# Substitutions in a minibinder against ribosomal protein S18-alanine N-acetyltransferase

The binder covered a stretch of β-sheet, with adjoining helices and loops, on the bacterial ribosomal protein S18-alanine N-acetyltransferase. This surface mixed aromatic side chains with acidic ones, and the 93-residue minibinder met it with helices 1 and 4 and both terminal loops. All structures and effects described here were computed by prediction, and none was measured.

Target sequence: MTSIINVTPQNQDVHLDRILTIETLSFTSPWSPNAFAEEVRNPISRLWVLVVNKALMGYICFWMFDTEIQVLNIAVHPKARGRGFAEHLLAKMIESGMSKGIHQVWLEVRLSNLAAQGLYRKLGFEEVGRRPRYYKDTNEDAIVMSLTLSEGIIQRRVAN

Starting binder sequence: QVQVNVPSVKHRRIIRKLIEAPKTVTTRGEIRKALDDLAKEAEDEGLDELSEALDEAADEFAEDDEDSDEEEEEAEKRFIKAAKRIIRAFPRR

The predicted pose of the binder on its target:
């Protein structure tokens, strides 16, 4: 059974330890427990976990502000990668954004992270800029990518 | 891959406050003060580029438009536009 669960102040204690495990395994400078808690109580923020057979496989954190989504964090447990879970989280975020009038999704990705770039391009993201020497640990550039969601407006006018 | 997030954490906290401000701040004077306060917080944290961007945004709400009756709705739209510009320019992760 596969589900996406919104993390709230009321249920965060159920999920936070599993999120932090994945975060620590995925990033050299992981978010702290308090950083996740701050997003959970922020009304414009969404923290979603992907659960498969009661096992937390990954999460996405994003802001919805005005007509835009800003992806802050996405990770899948290393042992669960390659099974479409990141794509599933992103697709559900995009679907939710379209239903709420979001027109554009923004994210940043390391120049060296070819796998993530490939996934984002598969979903329709395009490179729109670069931030030179953005990642201070490696002095690596970030690629700024954007996805335009014109169908959110179409869905309100033309039911699909 | 080692990622130093200290500036990103500080940027994100300040940007989070910027995003929340439109929910509680509606007049041009309040918007300017909120932006000025965030610019000072960014300066105190050593985030000079973010501080400068917030100061420049505050200047957009200065005395040049204090007399307009449509100011609250139009000021809010300009505030959201400025916030999106700042959010796009600075680290999220």
């Amino acid at each position: 059974m596969t589900s996406i669960i919104n993390v709230t102040p009321q249920n965060q204690d159920v999920h936070l330890d599993r999120i932090l495990t994945i975060e620590t395994l995925s990033f050299t400078s992981p978010w702290s427990p308090n950083a996740f808690a701050e997003e959970v109580r922020n009304p414009i923020s969404r923290l979603w976990v992907l659960v498969v057979n009661k096992a937390l496989m990954g999460y996405i954190c994003f802001w919805m502000f005005d007509t835009e989504i800003q992806v802050l964090n996405i990770a899948v447990h290393p042992k669960a990668r390659g099974r479409g879970f990141a794509e599933h989280l992103l697709a559900k975020m995009i679907e939710s954004g379209m239903s709420k009038g979001i027109h554009q999704v923004w994210l940043e990705v390391r120049l060296s992270n070819l796998a993530a770039q490939g996934l984002y391009r598969k979903l329709g993201f395009e490179e729109v800029g670069r931030r030179p020497r953005y990642y201070k640990d490696t002095n690596e550039d970030a690629i700024v990518m954007s996805l335009t969601l014109s169908e959110g407006i179409i869905q309100r006018r033309v039911a699909n | 891959q080692v990622q130093v997030n200290v500036p990103s954490v500080k940027h994100r906290r300040i940007i989070r406050k910027l995003i929340e401000a439109p929910k509680t701040v509606t007049t041009r004077g309040e918007i300017r003060k909120a932006l000025d306060d965030l610019a000072k917080e960014a300066e105190d944290e050593g985030l000079d580029e973010l501080s400068e961007a917030l100061d420049e945004a505050a200047d957009e709400f200065a005395e040049d438009d204090e007399d307009s009756d449509e100011e609250e709705e139009e000021a809010e739209k300009r505030f959201i536009k400025a916030a999106k510009r700042i959010i796009r320019a600075f680290p999220r992760r």

Each round made substitutions in the baseline, the best binder up to that point, and was judged against it.

## Round 1: R12I

The R12I variant's predicted engagement with the target faded. In helix 1, Arg12 had rested against the target's Trp31 and Trp63 and formed a salt bridge with Glu39. Isoleucine offered hydrophobic surface without the reach or charge, which may explain why the variant could not be placed reliably.

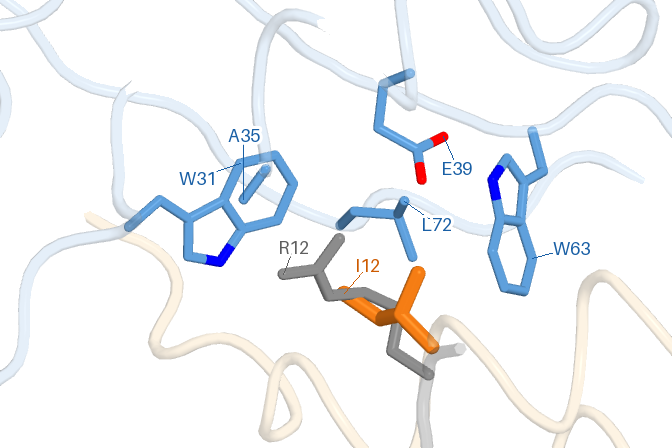
R12I near the target's Trp31, Glu39 and Trp63, with the old side chain gray, the new one orange and target residues blue. In every panel, a dashed line is a polar contact in that particular model; the description keeps to bonds found in a majority of the models.

## Round 2: K23A

The predicted consequence of K23A was weakened binding. Lys23, in helix 1, had only grazed the target's Pro43 and Ile44. So marginal a contact did not explain why the alanine variant's position became uncertain.

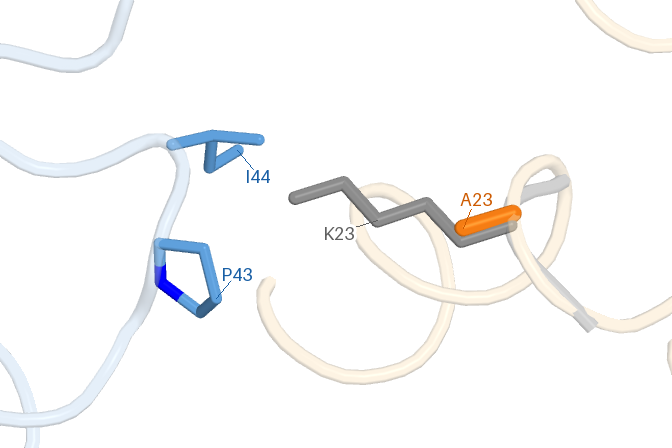
K23A overlaid on the baseline pose, beside the target's Pro43 and Ile44.

## Round 3: V2E+Q3K+V4A+P91A

When V2E+Q3K+V4A+P91A was introduced, the modelled complex was weaker. In the N-terminal loop, Val2 had touched the target's Thr28 and Asp137, Gln3 had made a backbone hydrogen bond to Ser29, and Val4 had brushed that serine. In the C-terminal loop, Pro91 had leaned on the target's Tyr134. No dependable arrangement emerged, and no single substitution could be blamed.

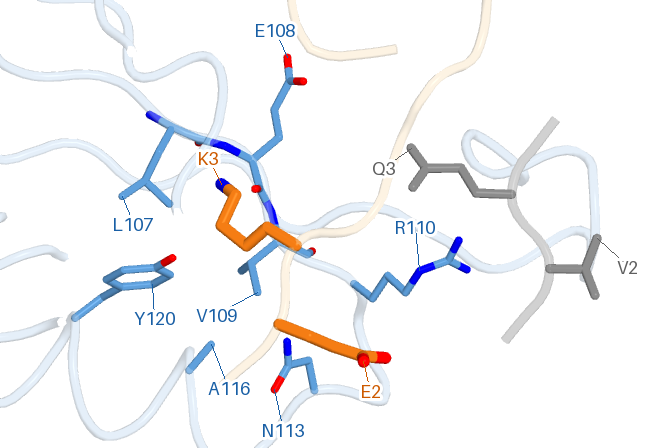
Q3K and V2E overlaid on the baseline pose, with the target's Glu108, Arg110 and Asn113.

## Round 4: Q1G+Q3K+R16L+R92P

Engagement was predicted to fade with Q1G+Q3K+R16L+R92P. Arg16, in helix 1, had formed salt bridges with the target's Glu38 and Glu39. Arg92, in the C-terminal loop, had paired with the target's Glu108 and hydrogen-bonded to Gln70. Leucine and proline could supply neither charge, but the accompanying N-terminal changes left the cause open, and the variant's placement was unresolved.

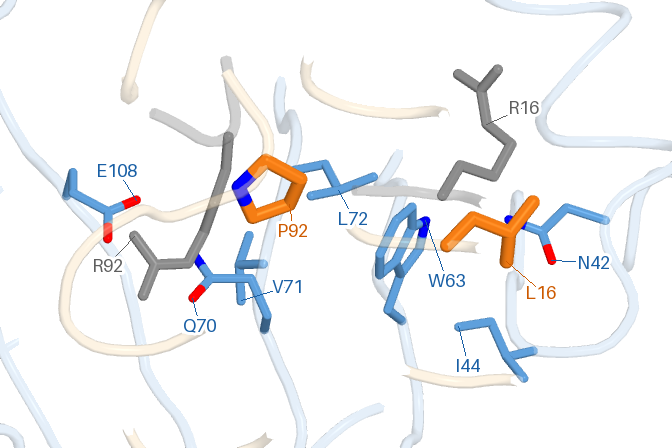
R92P and R16L with the target's Asn42, Gln70, Leu72 and Glu108.

## Round 5: K84Y

The expected consequence of K84Y was greatly weakened binding. From helix 4, Lys84 had lain along the target's Phe65, Asp66 and Glu68, forming a salt bridge with Asp66. A bulky, neutral ring probably suited this acidic edge poorly, and no trustworthy complex resulted.

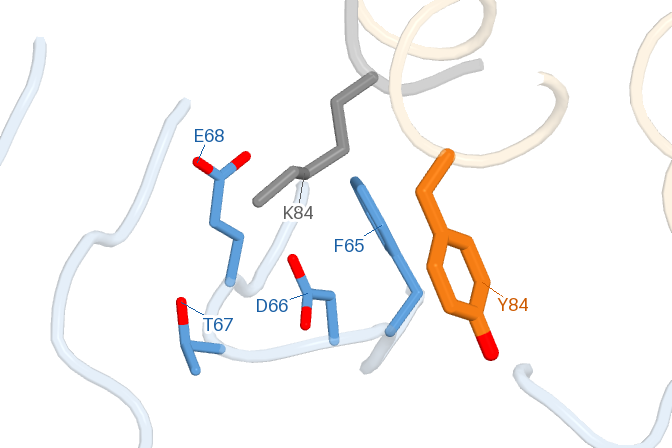
K84Y beside the target's Phe65, Asp66 and Glu68.

## Round 6: V2H

With V2H, the predicted complex was weaker. Histidine put a polar ring where the loop's valine had met the target's Thr28 and Asp137. The variant's orientation was uncertain, and the contacts offered no clear reason.

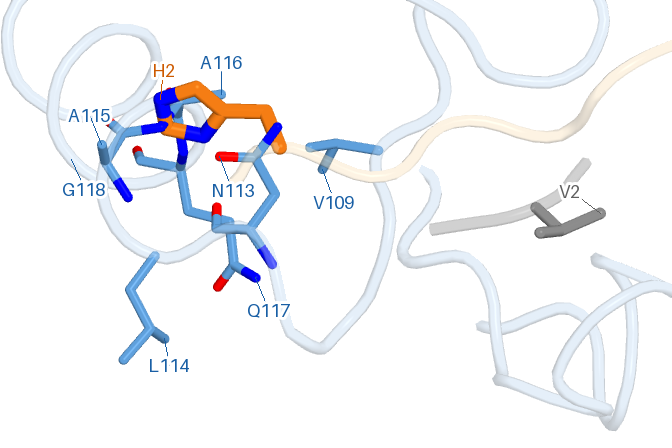
V2H overlaid on the baseline pose, with the target's Val109, Asn113 and Leu114.

## Round 7: R12Q+R16N+A83L+R93E

Predicted engagement faded sharply for R12Q+R16N+A83L+R93E, which had no reliable placement. Helix 1 lost arginines that had faced the target's glutamates, and leucine added bulk where Ala83, in helix 4, had met the target's Phe65. The terminal Arg93, which had paired with the target's Glu23 and touched Phe27 and Trp31, had its charge reversed. Lost charge complementarity was a plausible cause, though individual effects were inseparable.

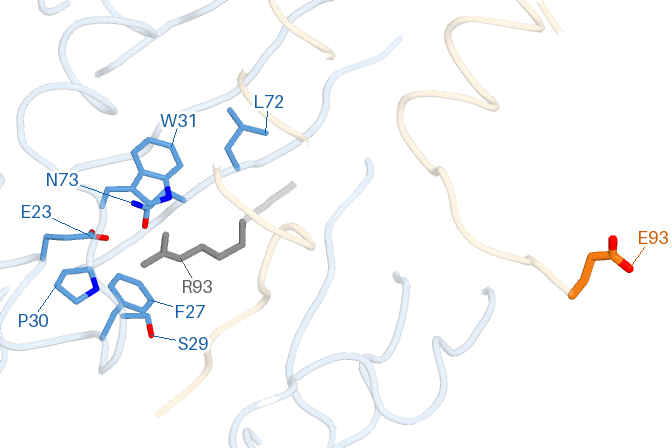
R93E overlaid on the baseline pose, among the target's Glu23, Phe27 and Trp31.

## Round 8: Q1N

The computed consequence of Q1N was weakened binding. Gln1 had made only glancing contact with the target's Thr28 and Asp137, and asparagine kept its amide on a shorter side chain. These contacts did not account for the loss of a well-defined complex.

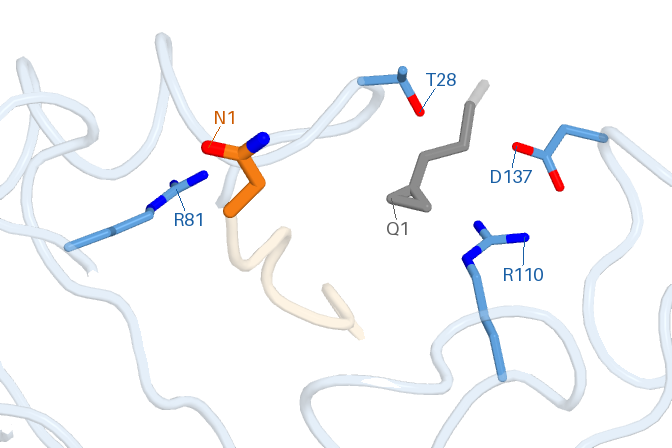
Q1N overlaid on the baseline pose, with the target's Thr28 and Asp137.

## Round 9: I19Y

When I19Y was introduced, the modelled complex was much weaker. Ile19, in helix 1, had nestled among the target's Ile44, Trp63 and Phe65. Tyrosine was probably too large for this hydrophobic site, and the binder found no convincing position.

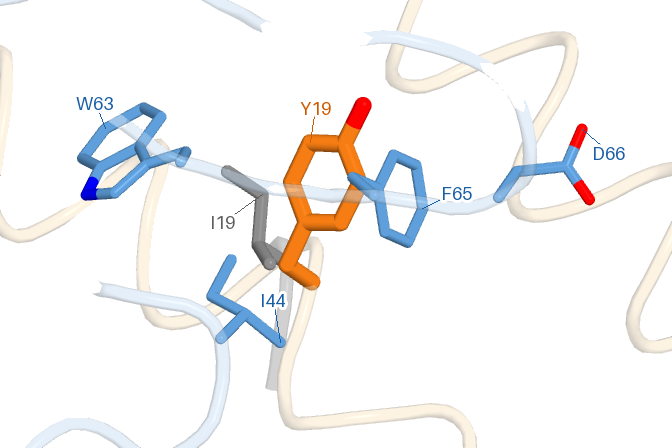
I19Y overlaid on the baseline pose, against the target's Ile44, Trp63 and Phe65.

## Round 10: Q1R+V2N+R16L+R93L

The Q1R+V2N+R16L+R93L variant's predicted engagement faded steeply, leaving its placement in doubt. Besides altering the N-terminal tip, it removed the charges with which Arg16 had met the target's Glu38 and Glu39, and Arg93 the target's Glu23. Leucine might suit the aromatic neighbors of position 93 but could not form a salt bridge. That loss may have contributed, although it was not isolated.

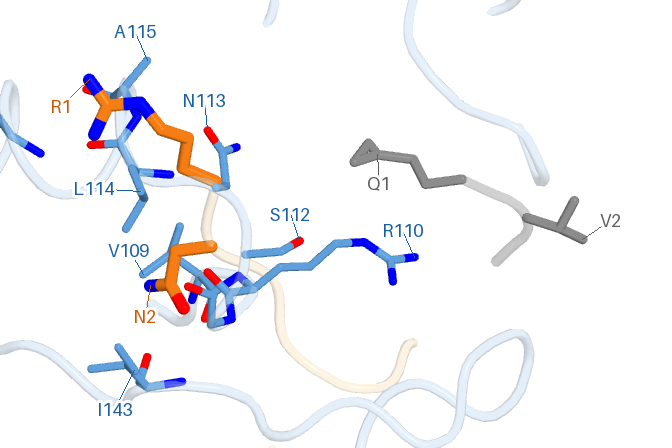
V2N and Q1R overlaid on the baseline pose, with the target's Arg110, Ser112 and Asn113.

## Round 11: I87E

The predicted consequence of I87E was severely weakened binding. Ile87, in helix 4, had pressed against the target's Phe65 and Gln70. Burying a carboxylate beside an aromatic ring is usually costly, a likely reason that no credible arrangement was found.

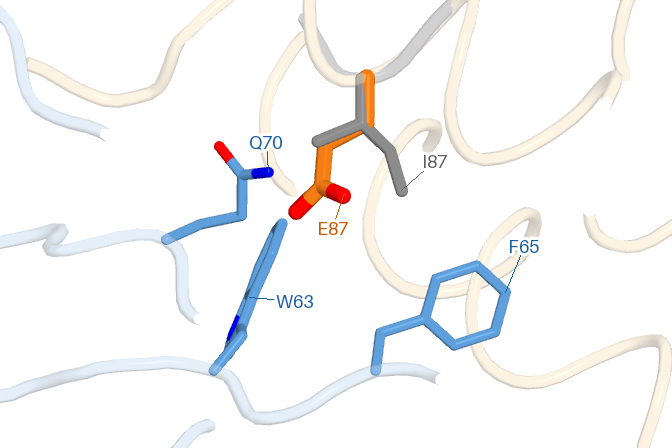
I87E facing the target's Trp63, Phe65 and Gln70.

## Round 12: P91W

With P91W, the modelled complex was weaker. Proline had touched the target's Tyr134, whereas tryptophan lay against Trp63, Gln70 and Leu72, and the binder shifted. Its N-terminus gained contacts, but Ile80 and Ala83 left the target's Phe65, and Arg16 lost its bridge to Glu39. The large ring apparently found room at the expense of the helices. The starting design remained the baseline.

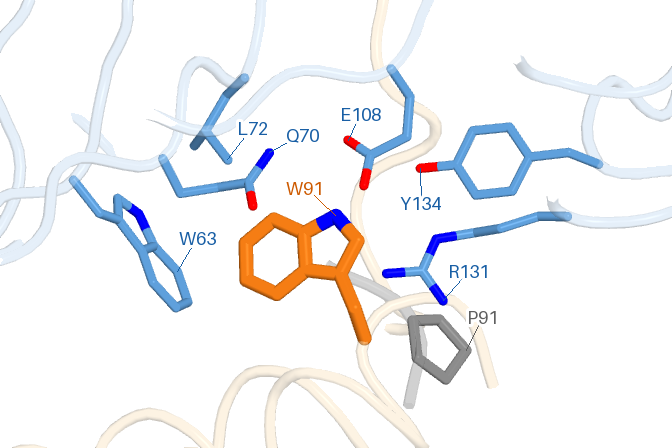
P91W with the old binder overlaid on the new pose, near the target's Trp63, Gln70, Leu72 and Tyr134.

## Round 13: V9Q

The V9Q variant's predicted engagement intensified, and it became the baseline. Val9, in helix 1, had made no lasting target contact. The longer, polar glutamine reached the target's Ala35 and hydrogen-bonded to Glu38, while Arg93 gained a hydrogen bond to the backbone of the target's Ser29. These gains seemed to outweigh the loss of Arg16's salt bridges with the target's Glu38 and Glu39.

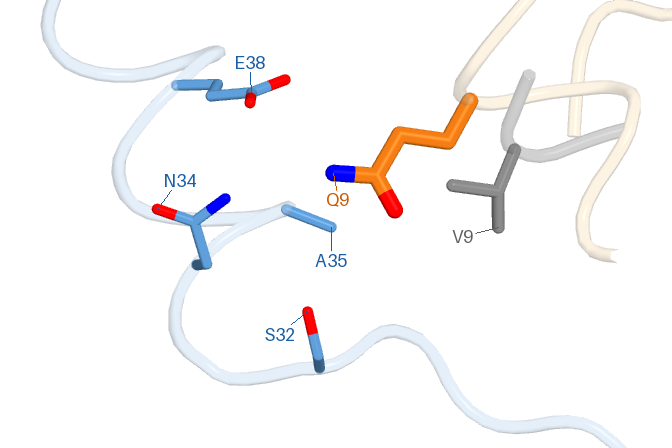
V9Q beside the target's Ala35 and Glu38.

## Round 14: V2E+I87M+A89R+P91A

The predicted consequence of V2E+I87M+A89R+P91A was strengthened binding, and all four substitutions were carried forward. Flexible Met87 kept the target's Phe65 and exchanged Gln70 for Trp63, while Ala91 touched Trp63 instead of Tyr134. Better coverage of that tryptophan may have helped, but no substitution could be credited alone.

Elsewhere, Glu2 merely brushed the target's Lys136, and Arg89, in helix 4, brought a like charge near the target's Arg131. Arg92 left the target's Gln70 and Leu72 for Tyr134. V2E and P91A had also appeared in round 3, showing how little a group's outcome revealed about its members.

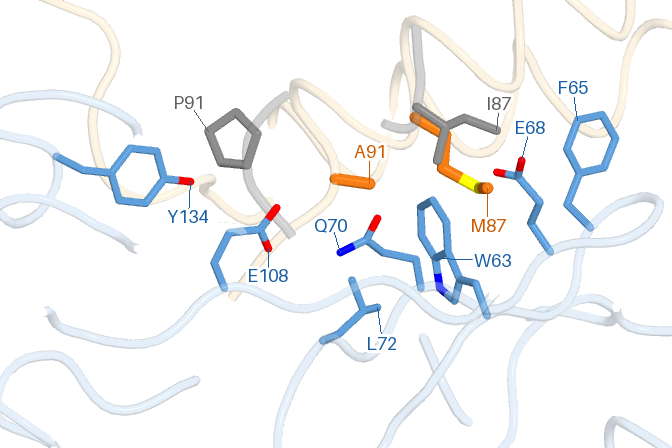
I87M and P91A with the target's Trp63, Phe65, Gln70 and Tyr134.

## Round 15: P22T

When P22T was introduced, the modelled complex was tighter, and this variant became the baseline. Pro22, in helix 1, had by then lost consistent contact with the target, whereas threonine rested on the target's Phe65. Its small branched side chain probably helped cover the ring, and removing proline may also have eased the helix.

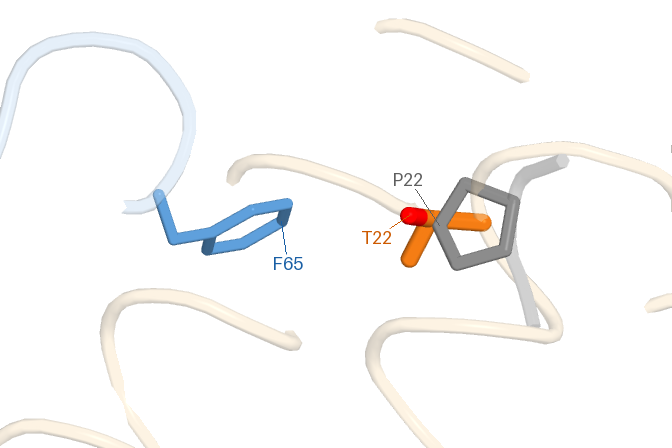
P22T next to the target's Phe65.

## Round 16: R93D

The R93D variant's predicted engagement faded drastically. Arg93 had paired with the target's Glu23, lain against Phe27 and Trp31, and hydrogen-bonded to Ser29, Trp31 and Asn73. Aspartate held no lasting contact, and the binder moved, making new contacts through its terminal loops. A short acid was presumably unable to span this site and was repelled by the target's Glu23.

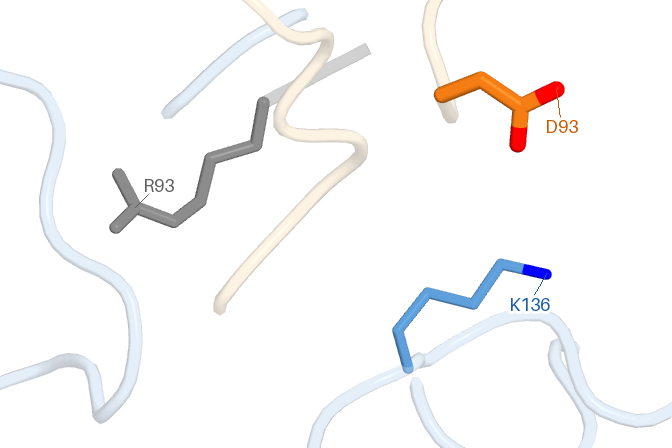
R93D with the old binder overlaid on the new pose, shown with the target's Lys136.

## Round 17: R88W

The expected consequence of R88W was greatly weakened binding. Tryptophan retained the contact that Arg88, in helix 4, had made with the target's Trp106 and its backbone hydrogen bond to Arg131, but lost the salt bridge with Glu68. Lys84 took over that glutamate, yet the binder shifted and Arg93 lost its hydrogen bonds to the target's Ser29 and Trp31. Aromatic bulk seemed a poor replacement for the charge.

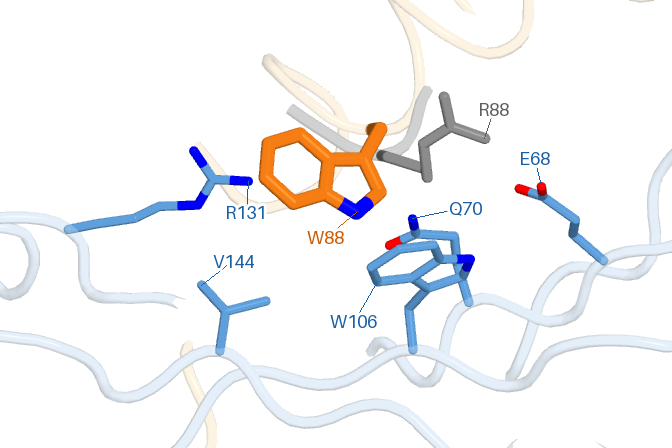
R88W among the target's Glu68, Trp106 and Arg131.

## Round 18: Q9I+R12T+R13Y+R16N

When Q9I+R12T+R13Y+R16N was introduced, the predicted complex was far weaker and poorly defined. Gln9 and Arg13 had engaged the target's Glu38, Arg12 had bridged to Glu39, and Arg16 had touched Asn42. Together, the substitutions stripped positive charge from this face of helix 1, probably leaving the acidic target helix without partners.

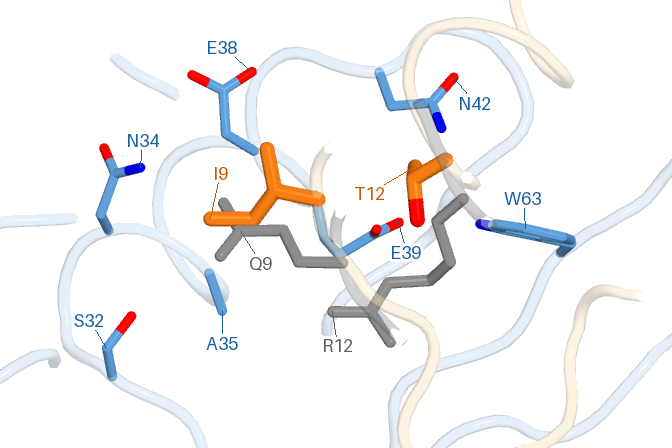
R12T and Q9I with the target's Ala35, Glu38, Glu39 and Trp63.

## The final design

The best design came from round 15 and carried V2E+V9Q+P22T+I87M+A89R+P91A. Its interface was modelled with confidence, and its predicted binding far exceeded that of the starting design.

Final binder sequence: QEQVNVPSQKHRRIIRKLIEATKTVTTRGEIRKALDDLAKEAEDEGLDELSEALDEAADEFAEDDEDSDEEEEEAEKRFIKAAKRIMRRFARR

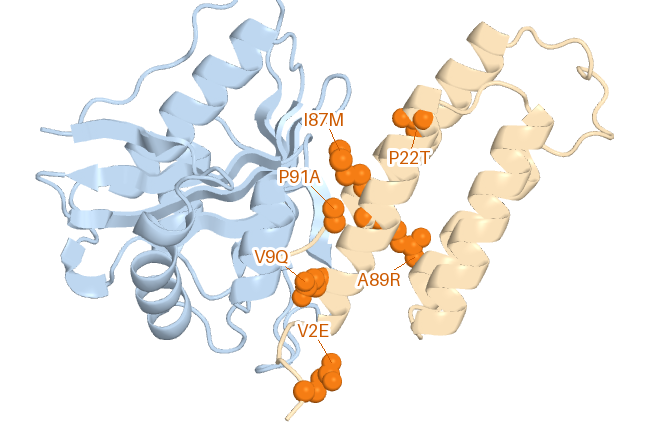
The final complex, with the target pale blue, the binder pale orange and the side chains that differ from the start as orange spheres.

## What the predictions favored

The predictions favored modestly sized, uncharged side chains over the target's Trp63 and Phe65: the binder's Ile19, Thr22 and Met87, supported by Ile15, Ile80, Ala83 and Ala91. Large rings at positions 19 and 91, and an acid at 87, were disfavored.

Around that hydrophobic center, they favored long, positive side chains facing the target's acids: Arg12 for Glu39, Lys84 for Asp66, Arg88 for Glu68 and Arg93 for Glu23. Each also lay against an aromatic residue of the target. The target's Glu38 was well served by a hydrogen-bonding glutamine at position 9, alongside Arg13. The changes to avoid were neutralizing or reversing these anchoring charges and forcing bulky rings into sites that were already filled.